The chemical problem at this site is that acidic, hydrophobic and basic groups all share one surface. The target, the CRM domain of mitochondrial CRS2-associated factor 2 from Arabidopsis thaliana, presents helices rich in carboxylates beside a strand that mixes nonpolar and positively charged side chains. The binder, a 126-residue nanobody (VHH), has to accommodate all of them at once.

Target sequence: ETLTEDEVTELIERYRHSDCTRQINLGKGGVTHNMIDDIHNHWKKAEAVRIKCLGVPTLDMDNICFHLEEKSGGKIVYRNINILVLYRGRNYDPKSRPI

Starting nanobody: QVQLVESGGGLVQAGGSLRLSCAASGRTSSINAMGWYRQAPGKQRELVAAISSEGITFYGDFVKGRFTISRGNAKNTVYLQMNSLSVEDTAVYYCAASGSLLALLAQDYKSGDMYWGQGTQVTVSS

This is the structural model for those sequences.
Amino acid sequence: ETLTEDEVTELIERYRHSDCTRQINLGKGGVTHNMIDDIHNHWKKAEAVRIKCLGVPTLDMDNICFHLEEKSGGKIVYRNINILVLYRGRNYDPKSRPI
Amino acid sequence: QVQLVESGGGLVQAGGSLRLSCAASGRTSSINAMGWYRQAPGKQRELVAAISSEGITFYGDFVKGRFTISRGNAKNTVYLQMNSLSVEDTAVYYCAASGSLLALLAQDYKSGDMYWGQGTQVTVSS
């Protein structure tokens, strides 16, 4: 299910700021198995997680976004510079986690 | 099949104002959000402002009320009024368009739904 325009702006505003406590740092190791575990742990308690990518501007952000979505099953709903917001989906079930 | 043409860039003194314009042409019926990104040398492209066909607006944090995005009467034109400019606003400003506000704000890399202009230079002198 897609988010409405009001829902997407509300969600992004909740997570995009630097004082957001639901943040995972993505380092030079890229999208690791441990990072995917951390994402799902955050998603147990919240609809989204803020991802701060370290190493910008040399980081391939398109590649990072692709792997985050493919490996987590989530949806990137905001991308600005090194900040991403990754949404779990309306029907997210921790017990039915893809891989 | 969508072309975006920016205008209004140039040289301006710090504290001054500029108004950027962007016109979309081609197969524009699928465009439901337009906006502006900017990129300074050696930096990543960053969101300035976005507006949907329904009038929902979204601004980058650095804007702090200084810029206003609006739509033209023809729906295929977007404007960016830039006030209180500083040297840190110096960049190439790119018009962007997409089929949805979500795709625009996510810079949807997987689809052909994201269109970019060639950019217009804004230079703010001290």

Numbering runs sequentially along each chain and follows no antibody scheme. All structures and changes in binding here come from computation, not experiment. Each step modifies the best design so far, called the template, and is compared with it.

## Step 1: Y109M

Binder Y109, in CDR3, rests against target D62. Judged against the template, the Y109M variant's predicted hold on the target is neither firmer nor looser. Methionine finds no lasting partner, and neighboring binder K110 trades its salt bridge with target E69 for contact with F66. The tyrosine's contact seems to be worth little, and the template stays unchanged.

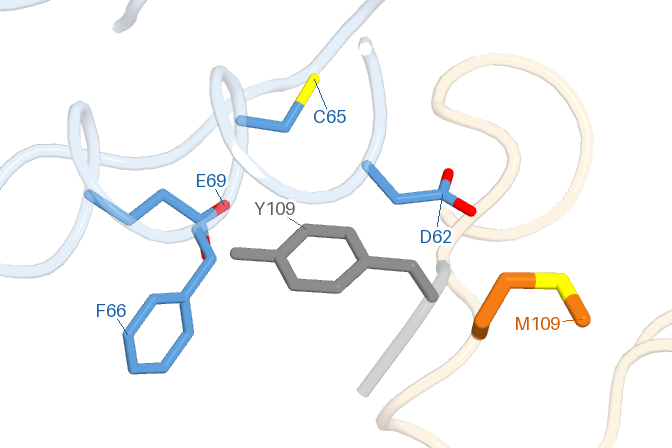
Y109M near target D62, C65, F66 and E69, with the old side chain in gray, the new one in orange and target residues in blue. Throughout, dashed lines are the polar contacts of just the one model drawn; the discussion ignores those that don't recur across predictions.

## Step 2: L102W

Binder L102, also in CDR3, lies against target V8 on a helix and V77 on the strand. Predicted affinity for the L102W variant probably goes down. Tryptophan keeps target V8 but exchanges V77 for K75, and binder D61 loses its salt bridge to target R16. The large ring may fit the two valines less well and nudge the whole binder. Leucine stays.

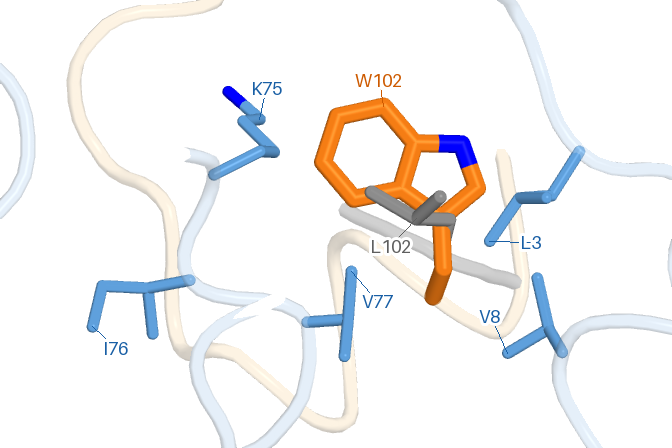
L102W with target V8, K75, I76 and V77.

## Step 3: E54Y

Binder E54, in CDR2, puts its negative charge close to that of target E5. If the binder acquires E54Y, the complex is expected to be as stable as before. Tyrosine only grazes E5, and binder Q44 loses its contacts with target V56 and I81. Removing the like charge this way is apparently not enough, and the substitution is dropped.

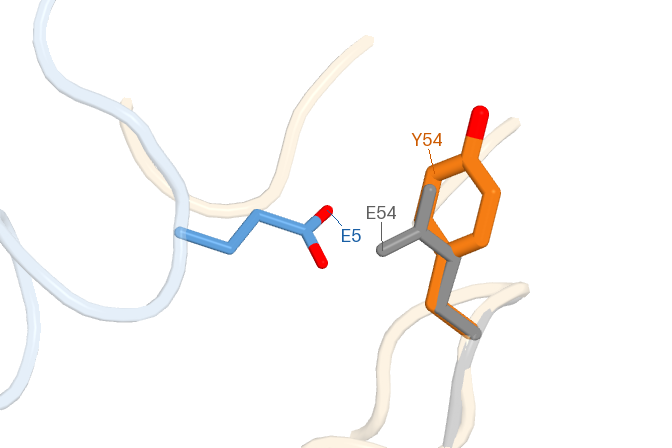
E54Y beside target E5.

## Step 4: L105F

In CDR3, binder L105 touches target I12 and shares a backbone hydrogen bond with R79. The modelled grip of L105F is about equal to the template's. Phenylalanine retains both interactions and also reaches target V8, T9 and Y78, but binder L102 loses V8 and binder F58 loses Y78. The ring seems to take over surface that its neighbors already cover. Leucine is retained.

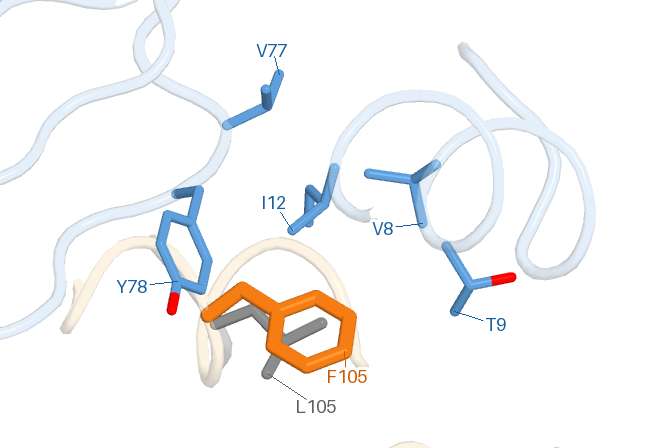
L105F among target V8, T9, I12, V77 and Y78.

## Step 5: S52H and Y59Q

In CDR2, binder S52 hydrogen-bonds to target E5, and the backbone of binder Y59 bonds to target R16. With S52H and Y59Q together, predicted affinity goes down. Q59 preserves the backbone bond, whereas H52 leans on E5 without a hydrogen bond. Losing the serine's bond is a plausible cause, though the two substitutions cannot be separated. Neither is kept.

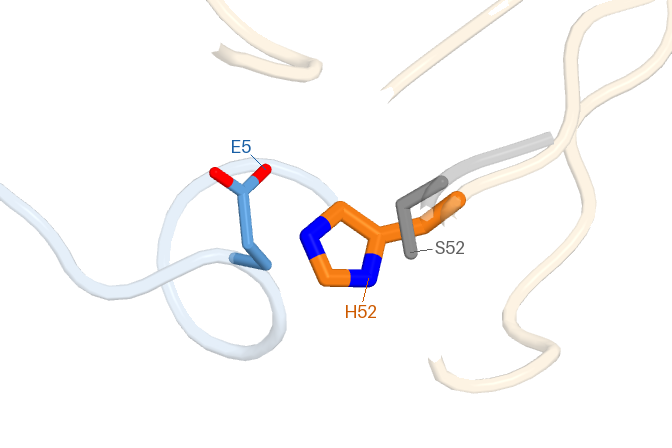
S52H beside target E5.

## Step 6: Y109E and K110R

Binder Y109 contacts target D62, while binder K110 forms a salt bridge with target E69. Given Y109E and K110R, the computed complex is about as stable as before. E109 has no steady partner. R110 maintains the bridge but also sits near positively charged target K75, so attraction and repulsion may partly cancel. The template does not change.

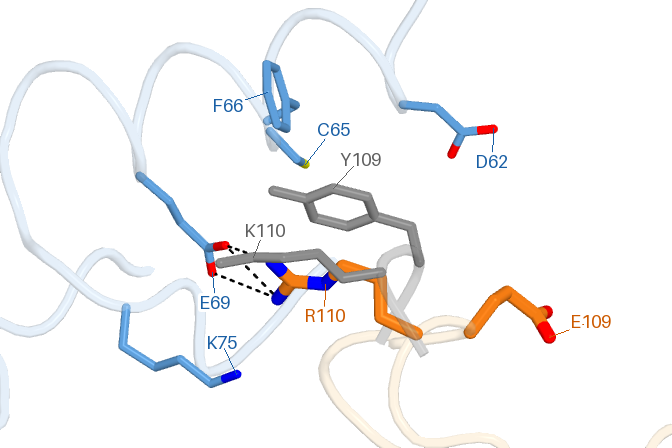
Y109E and K110R with target D62, F66, E69 and K75.

## Step 7: E54K

E54K reverses the charge of the binder glutamate that sits near target E5. Compared with the template, this variant is predicted to hold the target more firmly. Lysine only brushes E5, with no salt bridge, while binder I56 settles against target E5 and T9. Since neutral tyrosine brings no gain here, the likely benefit is longer-range attraction between a positive charge and the acidic helix. E54K enters the template.

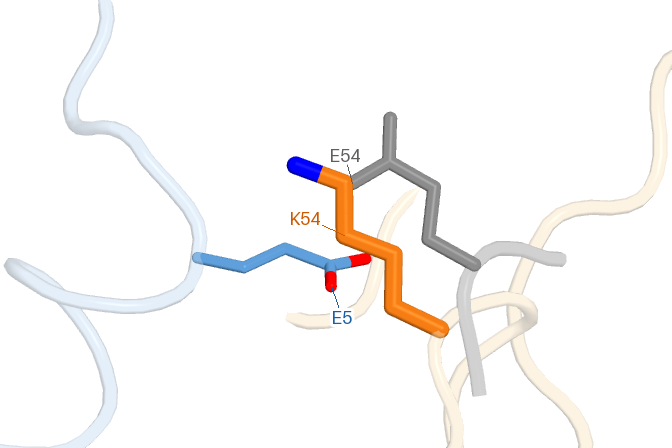
E54K beside target E5.

## Step 8: Y109M

In the new template, binder Y109 makes only glancing contact with target D62 and F66. Predicted affinity for Y109M stays the same. Methionine again makes no persistent contact, which supports the idea that this side chain contributes little. The template keeps its tyrosine.

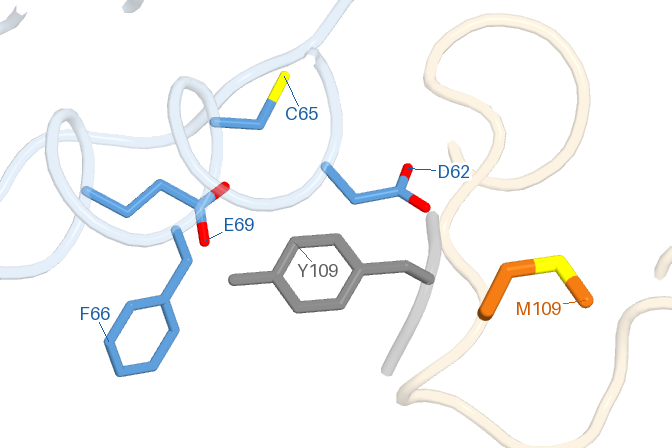
Y109M near target D62, C65, F66 and E69.

## Step 9: I56K and L102T

Binder I56, in CDR2, lies on target E5 and T9, and binder L102 on target V8 and V77. With I56K and L102T, the complex is expected to be no more or less stable. K56 forms a salt bridge with target D6 and still touches T9, and T102 reaches both valines. The bridge may offset a loss of hydrophobic burial, or both changes may be nearly neutral. Neither is carried forward.

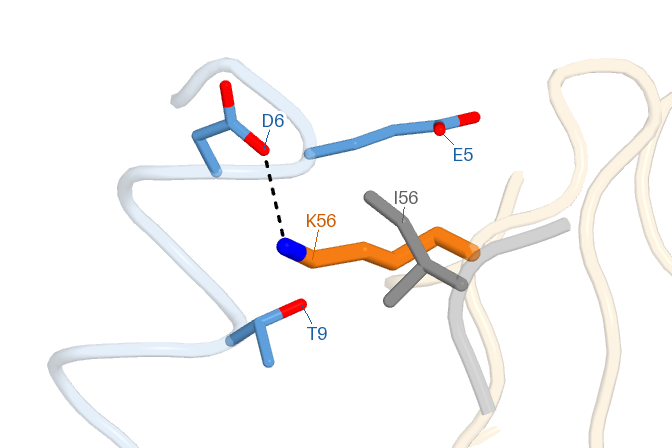
I56K with target E5, D6 and T9.

## Step 10: S52Y and A106F

These substitutions turn two small binder residues into aromatics: S52, which hydrogen-bonds to target E5, and A106 in CDR3, which sits against target V77. The variant's predicted hold is far looser than the template's. It cannot be placed reliably on the target, so there are no new contacts to interpret. Crowding at one or both positions is a reasonable guess, and both are discarded.

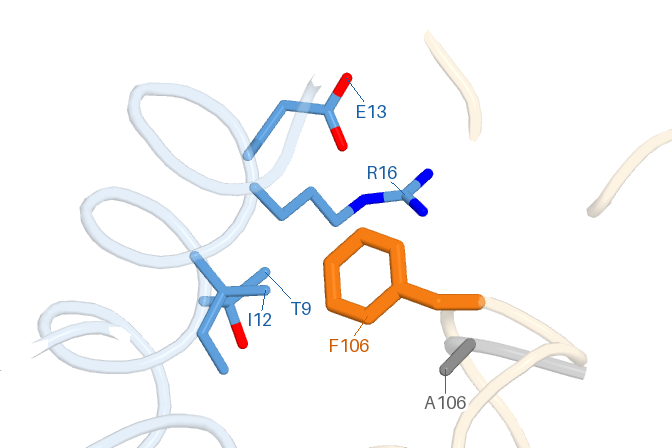
A106F, with the template superimposed on the variant's pose, and target T9, I12, E13 and R16.

## Step 11: K54R and I56N

Binder K54 skims target E5, and binder I56 rests on target E5 and T9. Computed affinity for K54R with I56N is essentially unchanged. Arginine forms salt bridges with both target E5 and D6, while asparagine makes only faint contact with the helix. Lost packing may cancel the bridges, or exposed ion pairs may add little once the charge is already positive. The template stands.

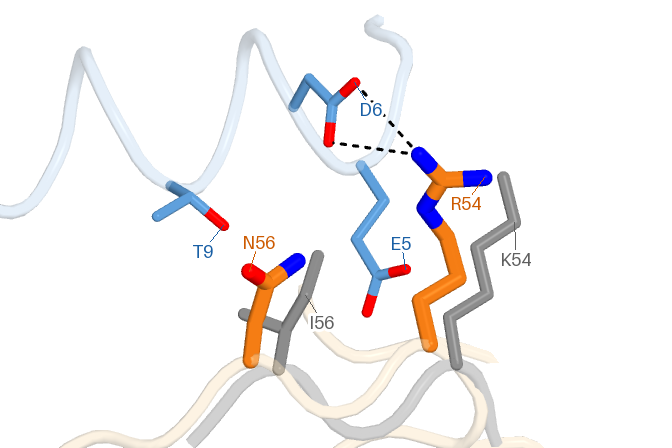
K54R and I56N with target E5, D6 and T9.

## Step 12: L101W

Binder L101, in CDR3, lies against target E5. If the binder takes on L101W, the complex is predicted to be more stable. Tryptophan keeps that contact and adds a hydrogen bond to target T9. An indole offers both a broad face for packing and an NH donor, which leucine lacks, and that combination probably suits this partly polar helix. L101W joins E54K in the template.

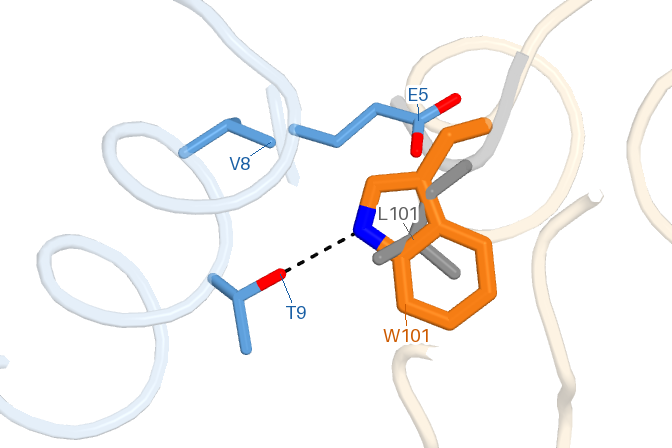
L101W with target E5, V8 and T9.

## Step 13: K110R

In this template, binder K110 has no consistent contact with the target. The K110R variant's modelled hold is neither tighter nor weaker. Arginine forms a salt bridge to target E69 but again approaches target K75, which may cancel the benefit. Lysine stays in the template.

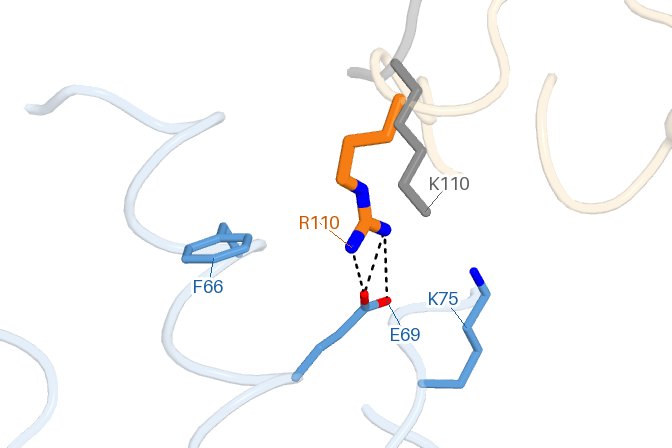
K110R with target F66, E69 and K75.

## Step 14: W101N

Binder W101 covers target E5 and hydrogen-bonds to T9. Predicted affinity for W101N falls sharply. Asparagine makes neither interaction and scarcely reaches target V8. It can donate a hydrogen bond too, but it seems too short to do so here and offers much less surface. Tryptophan remains.

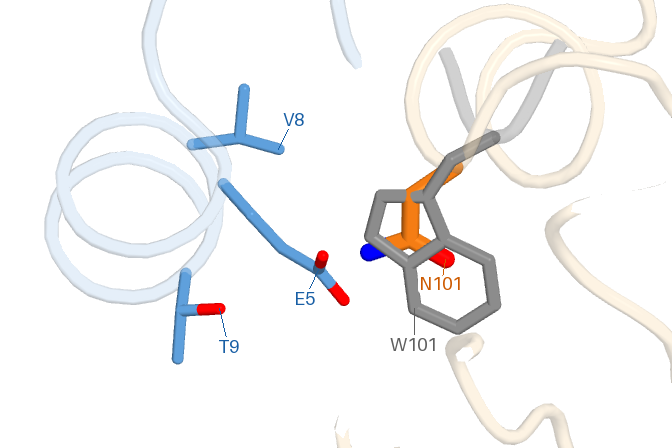
W101N with target E5, V8 and T9.

## Step 15: W101I and Y109P

Binder W101 engages target E5 and T9, and binder Y109 now rests on target D62, C65 and F66. With W101I and Y109P, the complex is expected to be less stable. Isoleucine touches E5 but cannot hydrogen-bond to T9, and proline finds no stable contact. Losing the indole is a likely cost, although proline may also distort the loop. The pair is rejected.

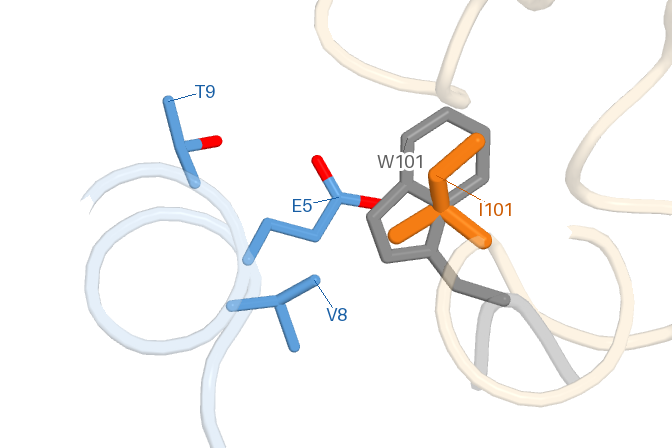
W101I with target E5, V8 and T9.

## Step 16: I56V and W101V

Binder I56 contacts target E5 and D6, on the same helix where binder W101 meets E5 and T9. Relative to the template, the variant with valine at both positions has a looser predicted hold. V56 hardly reaches T9, and V101 touches E5 without the hydrogen bond. Both smaller residues cover less of the helix, so either could be responsible. Neither is adopted.

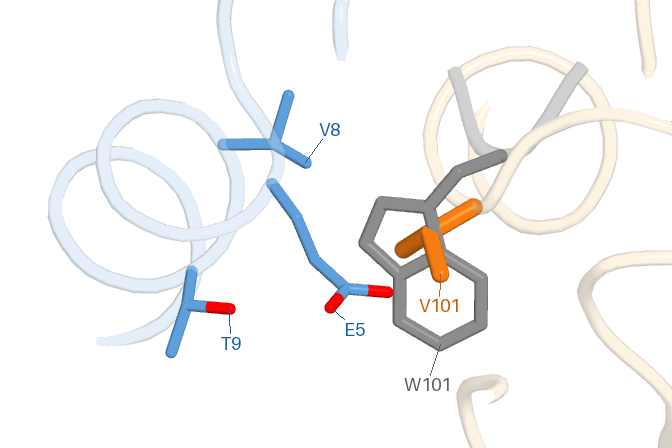
W101V with target E5, V8 and T9.

## Step 17: L105A

Binder L105 sets its side chain against target I12 and pairs its backbone with that of R79. Predicted affinity for L105A goes down. The backbone bond survives, but the I12 contact disappears, and binder F58 comes away from target R16 and Y78. Since phenylalanine is tolerated here, the position appears to need hydrophobic bulk as well as its backbone bond. Leucine stays.

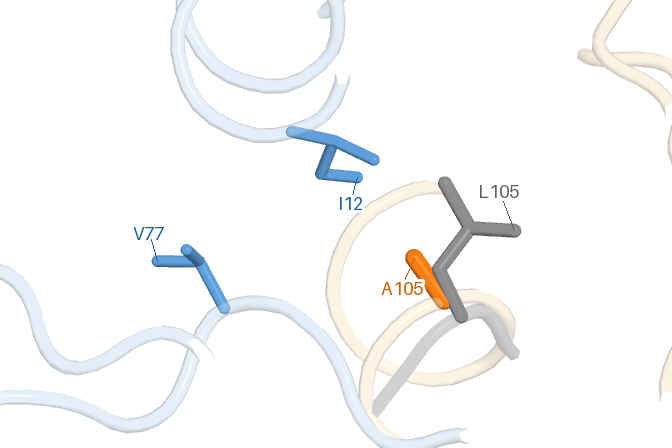
L105A with target I12 and V77.

## Step 18: A106Y

Binder A106 nestles against target I76 and V77 on the strand. Once the binder carries A106Y, the modelled complex is much less stable. Tyrosine touches target I76 through R79 and hydrogen-bonds to E69, but neighboring binder L105 loses both its contact with target I12 and its backbone bond to R79. The ring probably levers that part of the loop out of place, at a cost its own contacts cannot repay. Alanine is kept.

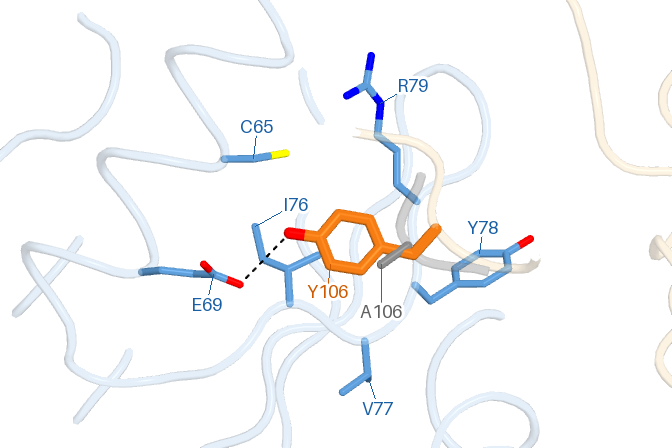
A106Y with target E69, I76, V77, Y78 and R79.

## Step 19: K110R and M114Y

Neither K110 nor M114, both in the binder's CDR3, has a steady partner on the target. With K110R and M114Y, the predicted hold is firmer than the template's. R110 bridges to target E69 near K75, as in step 13, while Y114 makes no lasting target contact. Because K110R alone is neutral on this template, the gain seems to require M114Y, by itself or together with the arginine. The contacts do not explain why. Both substitutions are kept.

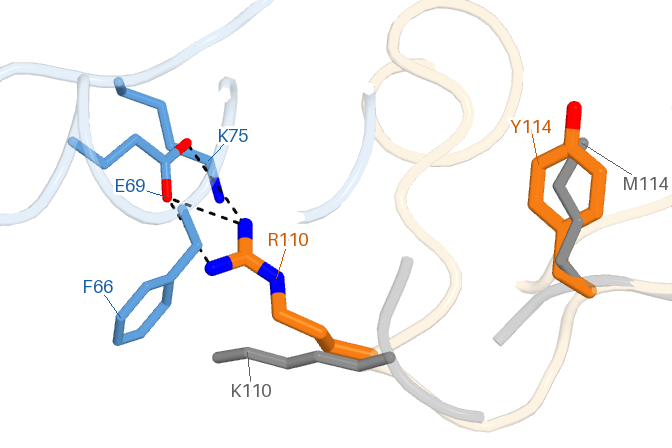
K110R and M114Y with target F66, E69 and K75.

## The resulting design

The best design overall carries E54K, L101W, K110R and M114Y, and it is predicted to bind far better than the starting nanobody.

Its sequence: QVQLVESGGGLVQAGGSLRLSCAASGRTSSINAMGWYRQAPGKQRELVAAISSKGITFYGDFVKGRFTISRGNAKNTVYLQMNSLSVEDTAVYYCAASGSWLALLAQDYRSGDYYWGQGTQVTVSS

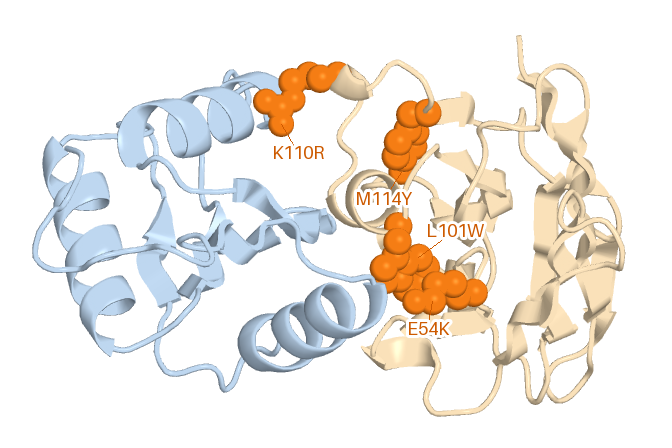
The whole complex, with the target in pale blue, the binder in pale orange and the side chains that differ from the start as orange spheres.

## What this target wants from a binder

At the helix bearing target E5, D6 and T9, the predictions favor a positive side chain at binder position 54 and tryptophan at 101, where it both packs and donates a hydrogen bond. Along the target strand, they favor a substantial hydrophobic residue at binder 105, either leucine or phenylalanine, followed by a small one at 106. That arrangement covers target I12 and preserves the backbone pairing with R79. They also favor binder R110 and Y114 as a pair, for reasons that remain unclear.

The rest of the modelled interface uses residues present from the start. Binder S52 hydrogen-bonds to target E5, binder I56 and F58 lie along the helix, and binder L102 spans target V8 and V77. In the framework, binder D61 pairs with target R16 and H17, and binder Q44, E46 and L47 meet target N80 and I81. F58 and these framework residues are never substituted, so their side-chain preferences are unknown.

The predictions argue against bulk at binder 106, against shrinking 101 or 105, and probably against tryptophan at 102. Larger residues at 52 are suspect too, though they appear only alongside other substitutions. An added salt bridge or a wider contact patch often leaves predicted binding unchanged, so avoid counting a new contact as a gain until you have checked what the neighboring residues give up.